# Nanobody side-chain swaps against SufE

The target is the Fe-S metabolism protein SufE from the Bacteroidota/Chlorobiota group.

Target sequence: MASFLEKESDLESRFSRLPDWELKYKYIMSMGEKVGLLPPEEIVPDKLVQGCQSQVWLVAEPQHDKQGNVASIHYRTDSDSAITKGLAALVAGYYSGESPEDIVKQEPTFLSKLGLDTHLSPTRSNGLLAMVRQIKQLAVVAMS

Starting nanobody, numbered sequentially along the chain: EVQLVESGGGLVQAGGSLRLSCVASGITLGDTGIAWYRQPPGNERDWVATIYRSRVSYADSVKGRFTVSRDNAKNTLYLQMNSLEPEDTATYYCWDVINNIWGQGTLVTVSS

Modelled complex:
């Protein structure tokens, strides 16, 4: 299970090998294609992320230890937009496999390290932050 | 079917030059990012360079010695390798970054 530091280092390395933002965006969209589709029963209003211009669905799957505590959470996403699906996959992948306590604490610092904060429109940046907020809300719920 | 086929590898003396080719079919090279990687004997694959349209990025270890170019009419990518050193010995692969397609590789051996 990779730590946030290892995940950030890997993402920075992969992005640095790509010579421009057009290819970086294509790469992000390919990440979305690789995660596949949510099943139709999960394309429902209570899985929708509020505050995104495109429709984004987010599903949290808590993983339990032998004592019945939530040890980690796996997130799955889908979207009606290829770029938004890629961005959602990137954010969900970053937070997946971590403990609920660590998820709640971790600011999405990788966004600025990859330069996404300056290369996304304000609407897309706000949508990413809305996804992060919901990821953290679901982690809080999983701890209860 | 998308395929990438490398060629041009061989034996060369240190200080020499080689030009590798990567011929694509099933895709247009100008529409995707293509990277050169190399795998030294007994080691993991190392990134060499990535080209997208007119822009290229290079690993520090090859800057100034290796040059990537593309011939769109032949749908072919080239890696010009100059001032070769024994540590450049490896199997060289081209890789479609977006479609995740690898070629079969071409062996370059640099003798001292």
């Amino acid at each position: 299970m990779a730590s946030f530091l290892e995940k950030e280092s890997d993402l920075e390395s992969r992005f640095s090998r790509l010579p421009d933002w057009e290819l970086k965006y294509k790469y992000i969209m390919s990440m979305g294609e690789k995660v596949g589709l949510l099943p139709p029963e999960e394309i429902v209003p209570d899985k929708l992320v509020q505050g995104c211009q495109s429709q984004v669905w987010l599903v949290a799957e808590p993983q339990h230890d032998k004592q019945g505590n939530v040890a980690s959470i796996h997130y799955r996403t889908d979207s009606d937009s290829a770029i938004t699906k890629g961005l959602a996959a990137l954010v969900a992948g970053y937070y997946s496999g971590e403990s609920p306590e660590d998820i709640v604490k971790q600011e999405p610092t990788f966004l600025s390290k990859l330069g996404l904060d300056t290369h996304l429109s304000p609407t897309r940046s706000n949508g990413l932050l809305a996804m992060v907020r919901q990821i953290k809300q679901l982690a809080v719920v999983a701890m209860s | 079917e998308v395929q990438l086929v490398e060629s041009g590898g061989g034996l060369v003396q240190a200080g020499g030059s080689l030009r590798l080719s990567c011929v694509a079919s099933g895709i247009t090279l100008g529409d995707t990012g293509i990277a050169w990687y190399r795998q030294p004997p007994g080691n993991e694959r190392d990134w060499v360079a990535t080209i997208y349209r007119s822009r290229v990025s290079y690993a520090d270890s090859v800057k100034g010695r290796f040059t990537v170019s593309r011939d769109n009419a032949k749908n072919t990518l080239y890696l010009q390798m100059n001032s070769l050193e024994p540590e450049d010995t490896a199997t060289y692969y081209c890789w479609d970054v977006i479609n995740n397609i690898w070629g079969q590789g071409t062996l370059v051996t640099v003798s001292s």

All structures and outcomes here come from computation, and no affinity has been measured.

## Y52R

How does arginine at CDR2 position 52 compare with the starting design, our first reference?

Result: Predicted binding is greatly reduced, with no reliable binding arrangement. The tyrosine hydrogen-bonds to target E22 and packs against E22, L23 and K26. Arginine could pair with E22, but it probably replaces the ring poorly and brings positive charge near K26.

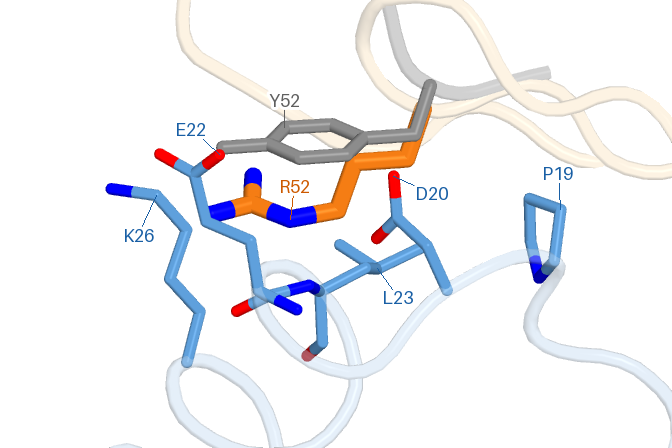
Y52R overlaid on the reference pose near target E22, L23 and K26, with the old side chain gray, the new one orange and target residues blue. In every panel, a dashed line is a polar contact in that particular model; the text counts only contacts that most of the models share.

## I34L and I98L

What do leucines in CDR1 and CDR3 do?

Result: This design is expected to bind far more weakly, and its placement is uncertain. Binder I98 rests against target L23, K26 and Y27, while I34 makes no lasting contact. Both swaps preserve hydrophobicity, so shape may matter, but this pair cannot show where.

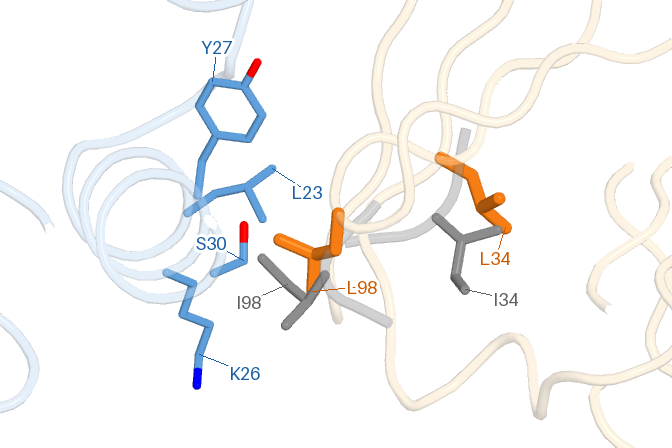
I98L and I34L, with target L23, K26 and Y27.

## V97T

What happens with threonine at CDR3 position 97?

Result: Predicted binding drops sharply, leaving no dependable pose. The valine packs against target Y27. Threonine has a similar shape but trades a methyl for a hydroxyl, suggesting that this spot needs a nonpolar surface.

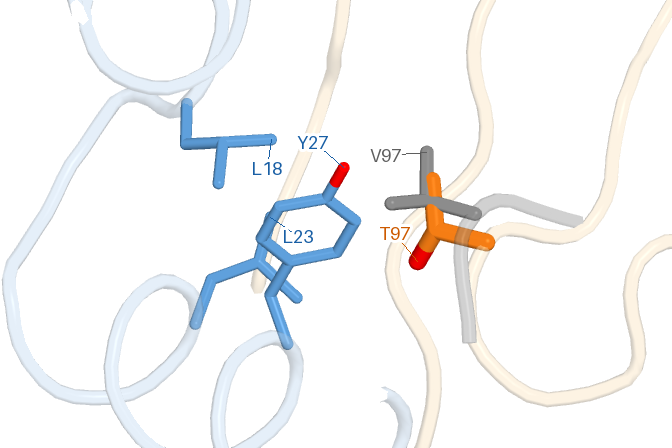
V97T overlaid on the reference pose near target L18, L23 and Y27.

## Y52K and R55Q

How do lysine and glutamine fare in CDR2?

Result: A much weaker binder is expected, with no convincing fit. The swaps remove the ring beside target L23 and an arginine that lies against target P19 and D20, forming a salt bridge with the latter. Either loss could contribute.

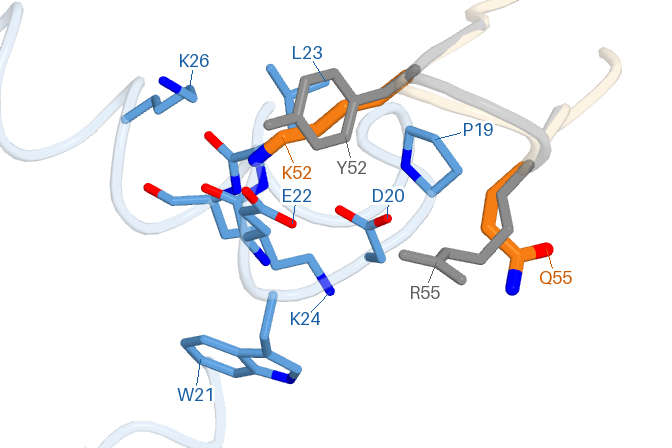
Y52K and R55Q overlaid on the reference pose near target P19, D20, E22 and L23.

## G33F

What follows from phenylalanine at CDR1 position 33?

Result: Predicted binding is greatly reduced, and no clear pose emerges. The glycine only grazes target L23. A ring may crowd the interface, or the loop may need glycine's backbone freedom.

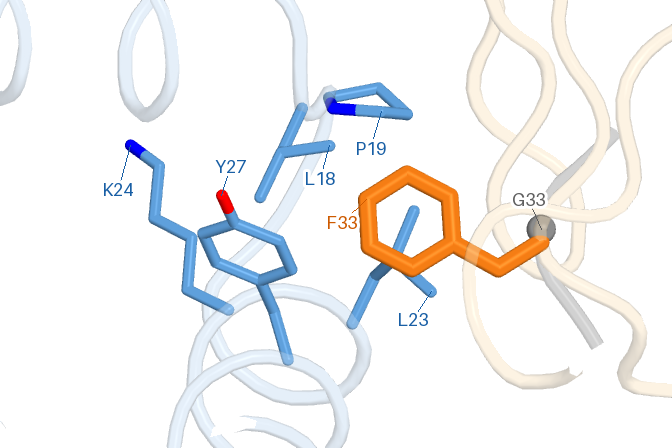
G33F overlaid on the reference pose near target L18, L23 and Y27.

## G30S and I98L

How does leucine at 98 behave alongside serine in CDR1?

Result: Predicted binding is improved, and this becomes the reference. Binder L98 keeps isoleucine's contacts with target L23, K26 and Y27, while position 30 has no persistent contact before or after. Binder Y52 now hydrogen-bonds to target K26 instead of packing against it, which may help.

Neither swap can be credited alone. Since leucine is tolerated here, I34L is the likelier cause of the earlier pair's loss.

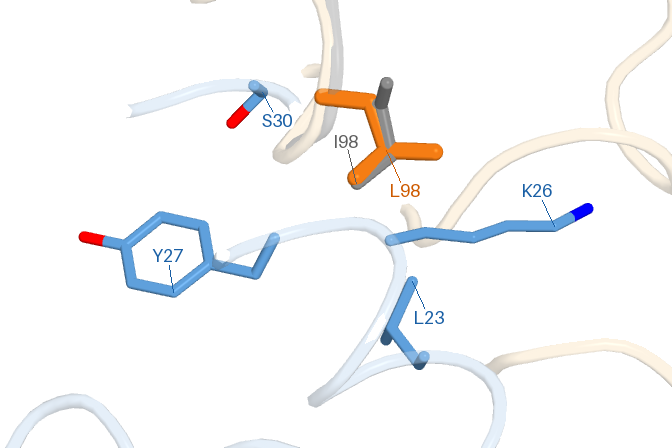
I98L, with target L23, K26 and Y27.

## T50S and Y52D

What do serine and aspartate do in CDR2?

Result: The design is expected to be a far weaker binder and has no settled position. Binder T50 hydrogen-bonds to the backbone of target R17 and packs on P19. Serine keeps the hydroxyl but loses a methyl. Aspartate gives up the tyrosine ring and may be repelled by target D20 and E22.

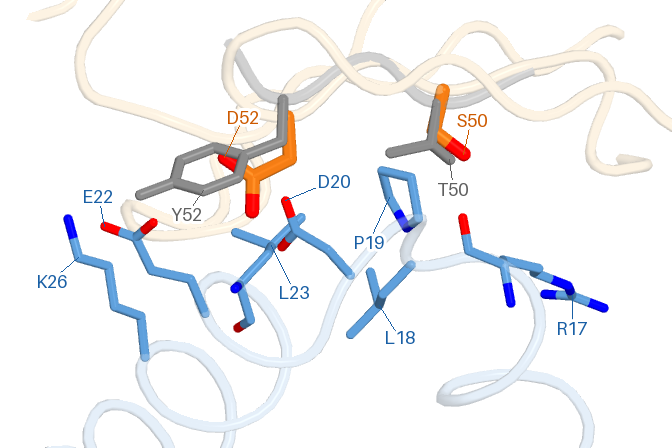
Y52D and T50S overlaid on the reference pose near target R17, P19, D20 and E22.

## G33R and Y52G

What if position 33 gains a side chain and 52 loses one?

Result: Predicted binding falls steeply, without a trustworthy pose. Glycine cannot supply the tyrosine's packing or its hydrogen bonds to target E22 and K26. Arginine may also crowd target L23.

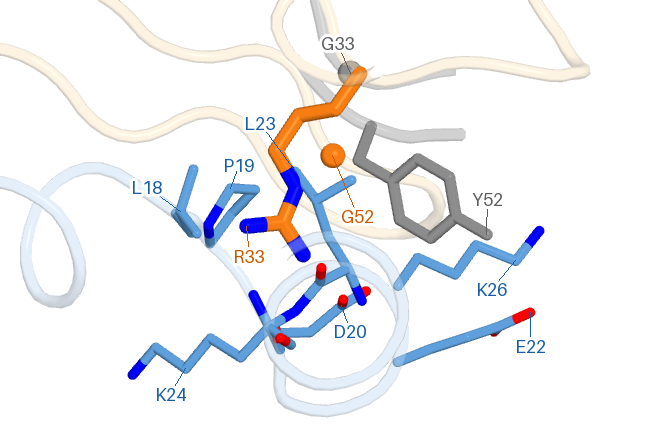
Y52G and G33R overlaid on the reference pose near target E22, L23 and K26.

## T50F and Y52N

Can the aromatic ring sit at 50 instead of 52?

Result: Predicted binding is much reduced, and the placement is unresolved. Phenylalanine lacks threonine's hydroxyl for bonding to the backbone of target R17. Asparagine can hydrogen-bond but probably cannot match tyrosine's reach across target P19, D20, E22 and L23.

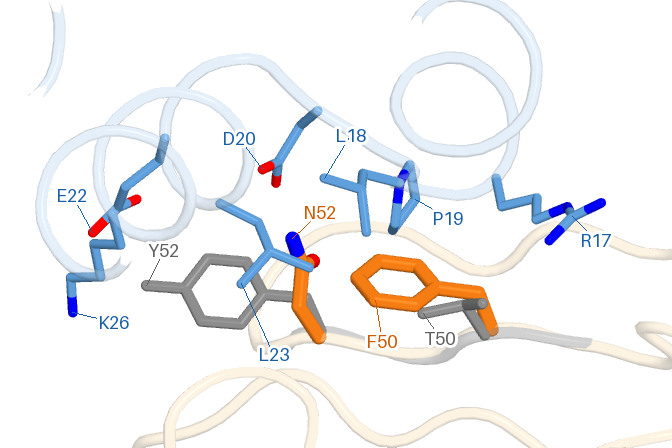
Y52N and T50F overlaid on the reference pose near target R17, P19, E22 and L23.

## G33A and L98F

How do larger nonpolar residues fare at 33 and 98?

Result: Far weaker binding is expected, with no reliable fit. Both original residues lie by target L23, and leucine also contacts K26 and Y27. Extra bulk at either position may overfill this area.

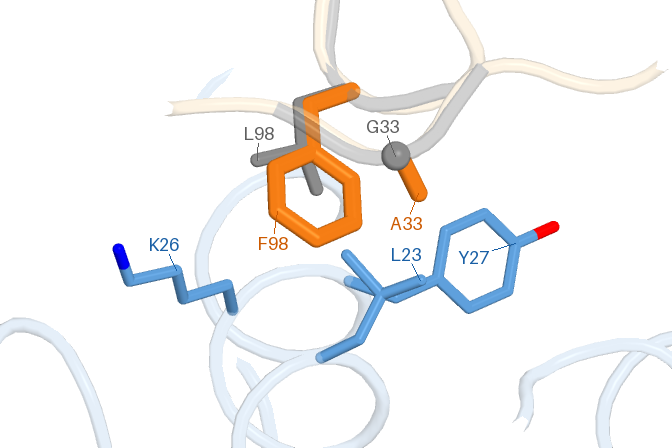
L98F and G33A overlaid on the reference pose near target L23, K26 and Y27.

## G33I and L98Q

What about isoleucine at 33 with glutamine at 98?

Result: Predicted binding is again greatly reduced, and the pose is uncertain. Glutamine puts a polar amide where leucine meets target L23 and Y27, while isoleucine replaces the compact, flexible glycine. Either could be responsible.

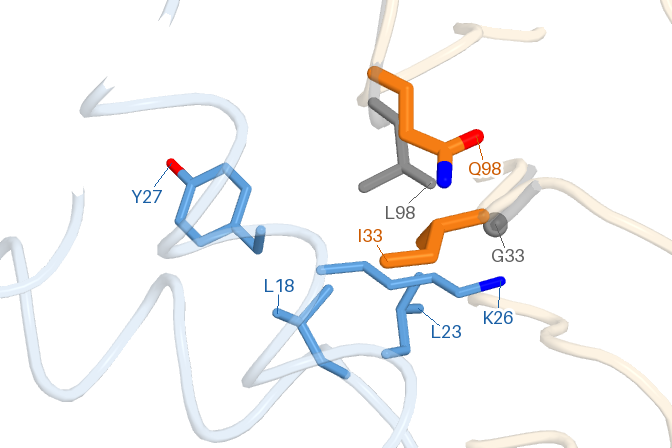
L98Q and G33I overlaid on the reference pose near target L23, K26 and Y27.

## S57Y and V97R

How do tyrosine in CDR2 and arginine in CDR3 compare with the reference?

Result: This is expected to be a much weaker binder, lacking a dependable pose. Binder S57 hydrogen-bonds to the backbone of target R17 and packs on P19, where a ring may fit poorly. V97 contacts target L18 and Y27, and a charge there probably clashes with the nonpolar preference that V97T suggested.

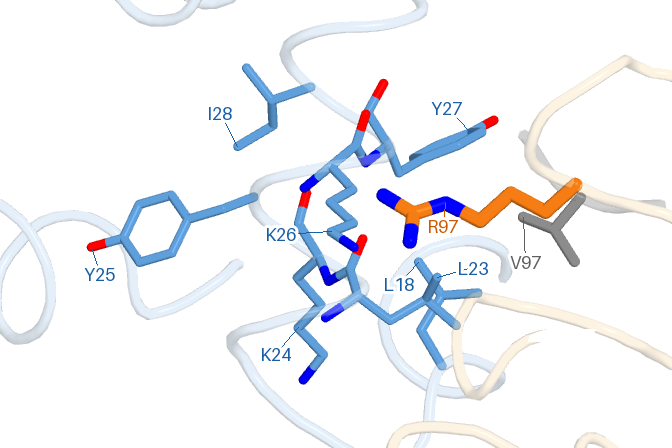
V97R overlaid on the reference pose near target L18, L23 and Y27.

## R53K

What does lysine do at CDR2 position 53?

Result: Predicted binding is essentially unchanged, so the reference keeps arginine. Both residues form a salt bridge with target E22, suggesting that either positive group serves.

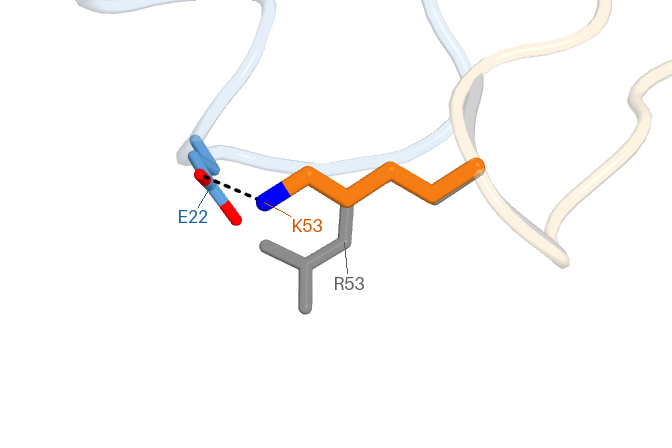
R53K, with target E22.

## S57K

What does lysine do at CDR2 position 57?

Result: A stronger binder is expected, and it becomes the reference. Serine's hydrogen bond to the backbone of target R17 gives way to one with the backbone of S16. Lysine keeps the contact with target P19 and also lies along S16 and R17. Its longer, flexible chain probably helps by covering more of this helix end.

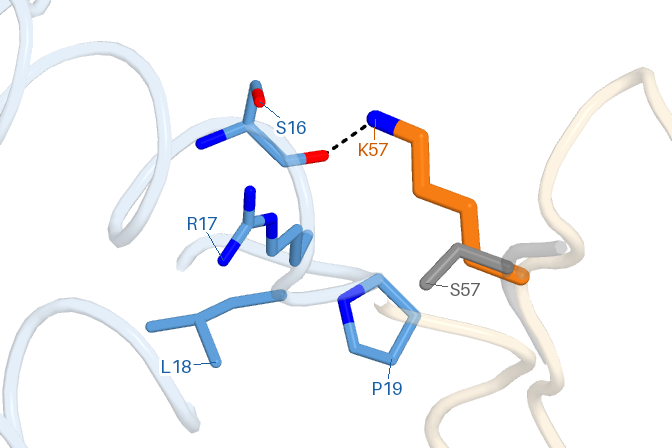
S57K, with target S16, R17 and P19.

## T28D and N100D

How do aspartates in CDR1 and CDR3 fare?

Result: Predicted binding is improved, and both swaps enter the reference. Binder N100 only brushes target K34, whereas D100 packs against it and forms a salt bridge. Position 28 has no consistent contact in either form. The new charge pair is the likelier explanation, though it is not tested alone.

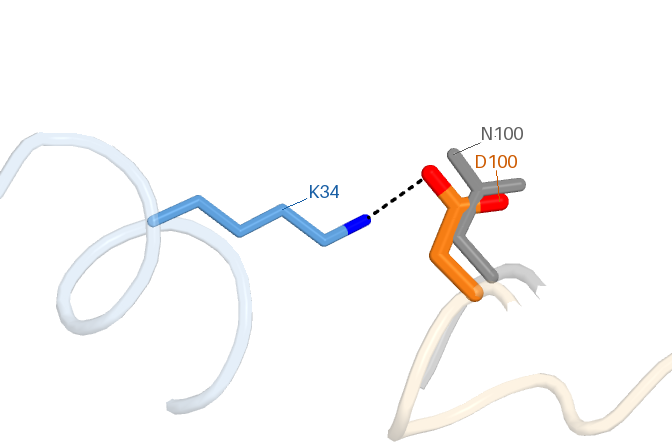
N100D, with target K34.

## G33H and R55N

What follows from histidine at 33 and asparagine at 55?

Result: Predicted binding is greatly reduced, and the nanobody sits differently. Histidine packs on target K26 and Y27, whereas glycine skimmed L23. Asparagine loses arginine's packing on target P19 and D20 and just grazes K26. Either swap may drive the shift, and the reference stands.

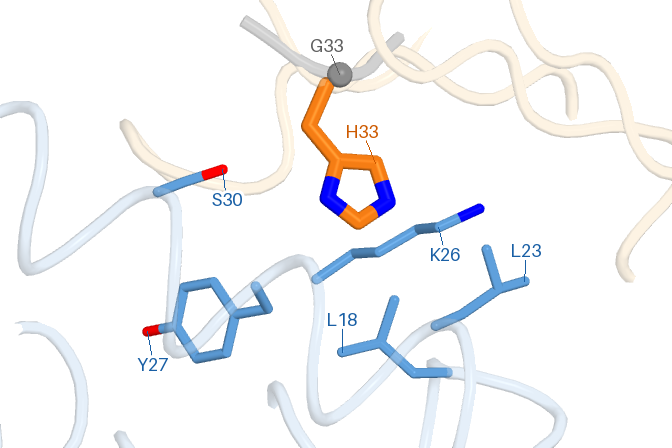
G33H, with the old binder overlaid on the new pose, near target L23, K26 and Y27.

## What SufE wants from a binder

The best design carries T28D, G30S, S57K, I98L and N100D. It has a confidently modelled interface and is expected to bind far more strongly than the start.

Final sequence: EVQLVESGGGLVQAGGSLRLSCVASGIDLSDTGIAWYRQPPGNERDWVATIYRSRVKYADSVKGRFTVSRDNAKNTLYLQMNSLEPEDTATYYCWDVLNDIWGQGTLVTVSS

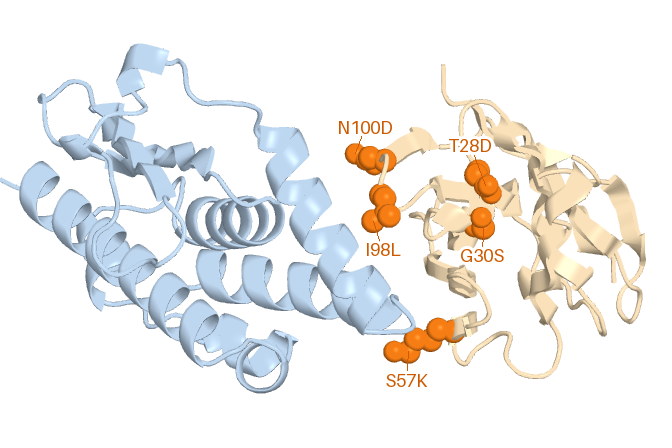
The final complex, with the target pale blue, the binder pale orange and the changed side chains as orange spheres.

The predictions favor tyrosine at binder position 52, packing against target L23 and hydrogen-bonding to E22 and K26. They also favor aliphatic residues in CDR3: V97 against target L18 and Y27, and L98 against L23, K26 and Y27.

Around target S16 to D20, the favored binder offers T50 and K57 for backbone hydrogen bonds and R55 for packing. Its framework residues Y37 and W47 engage target R17, though neither is varied. Charge pairing suits the rest, with arginine or lysine at 53 for target E22 and aspartate at 100 for target K34.

The predictions argue against replacing binder Y52, putting polar or charged groups at 97, or adding any side chain at G33. Much of that evidence comes from paired swaps, so the firmest warnings are Y52R, V97T and G33F.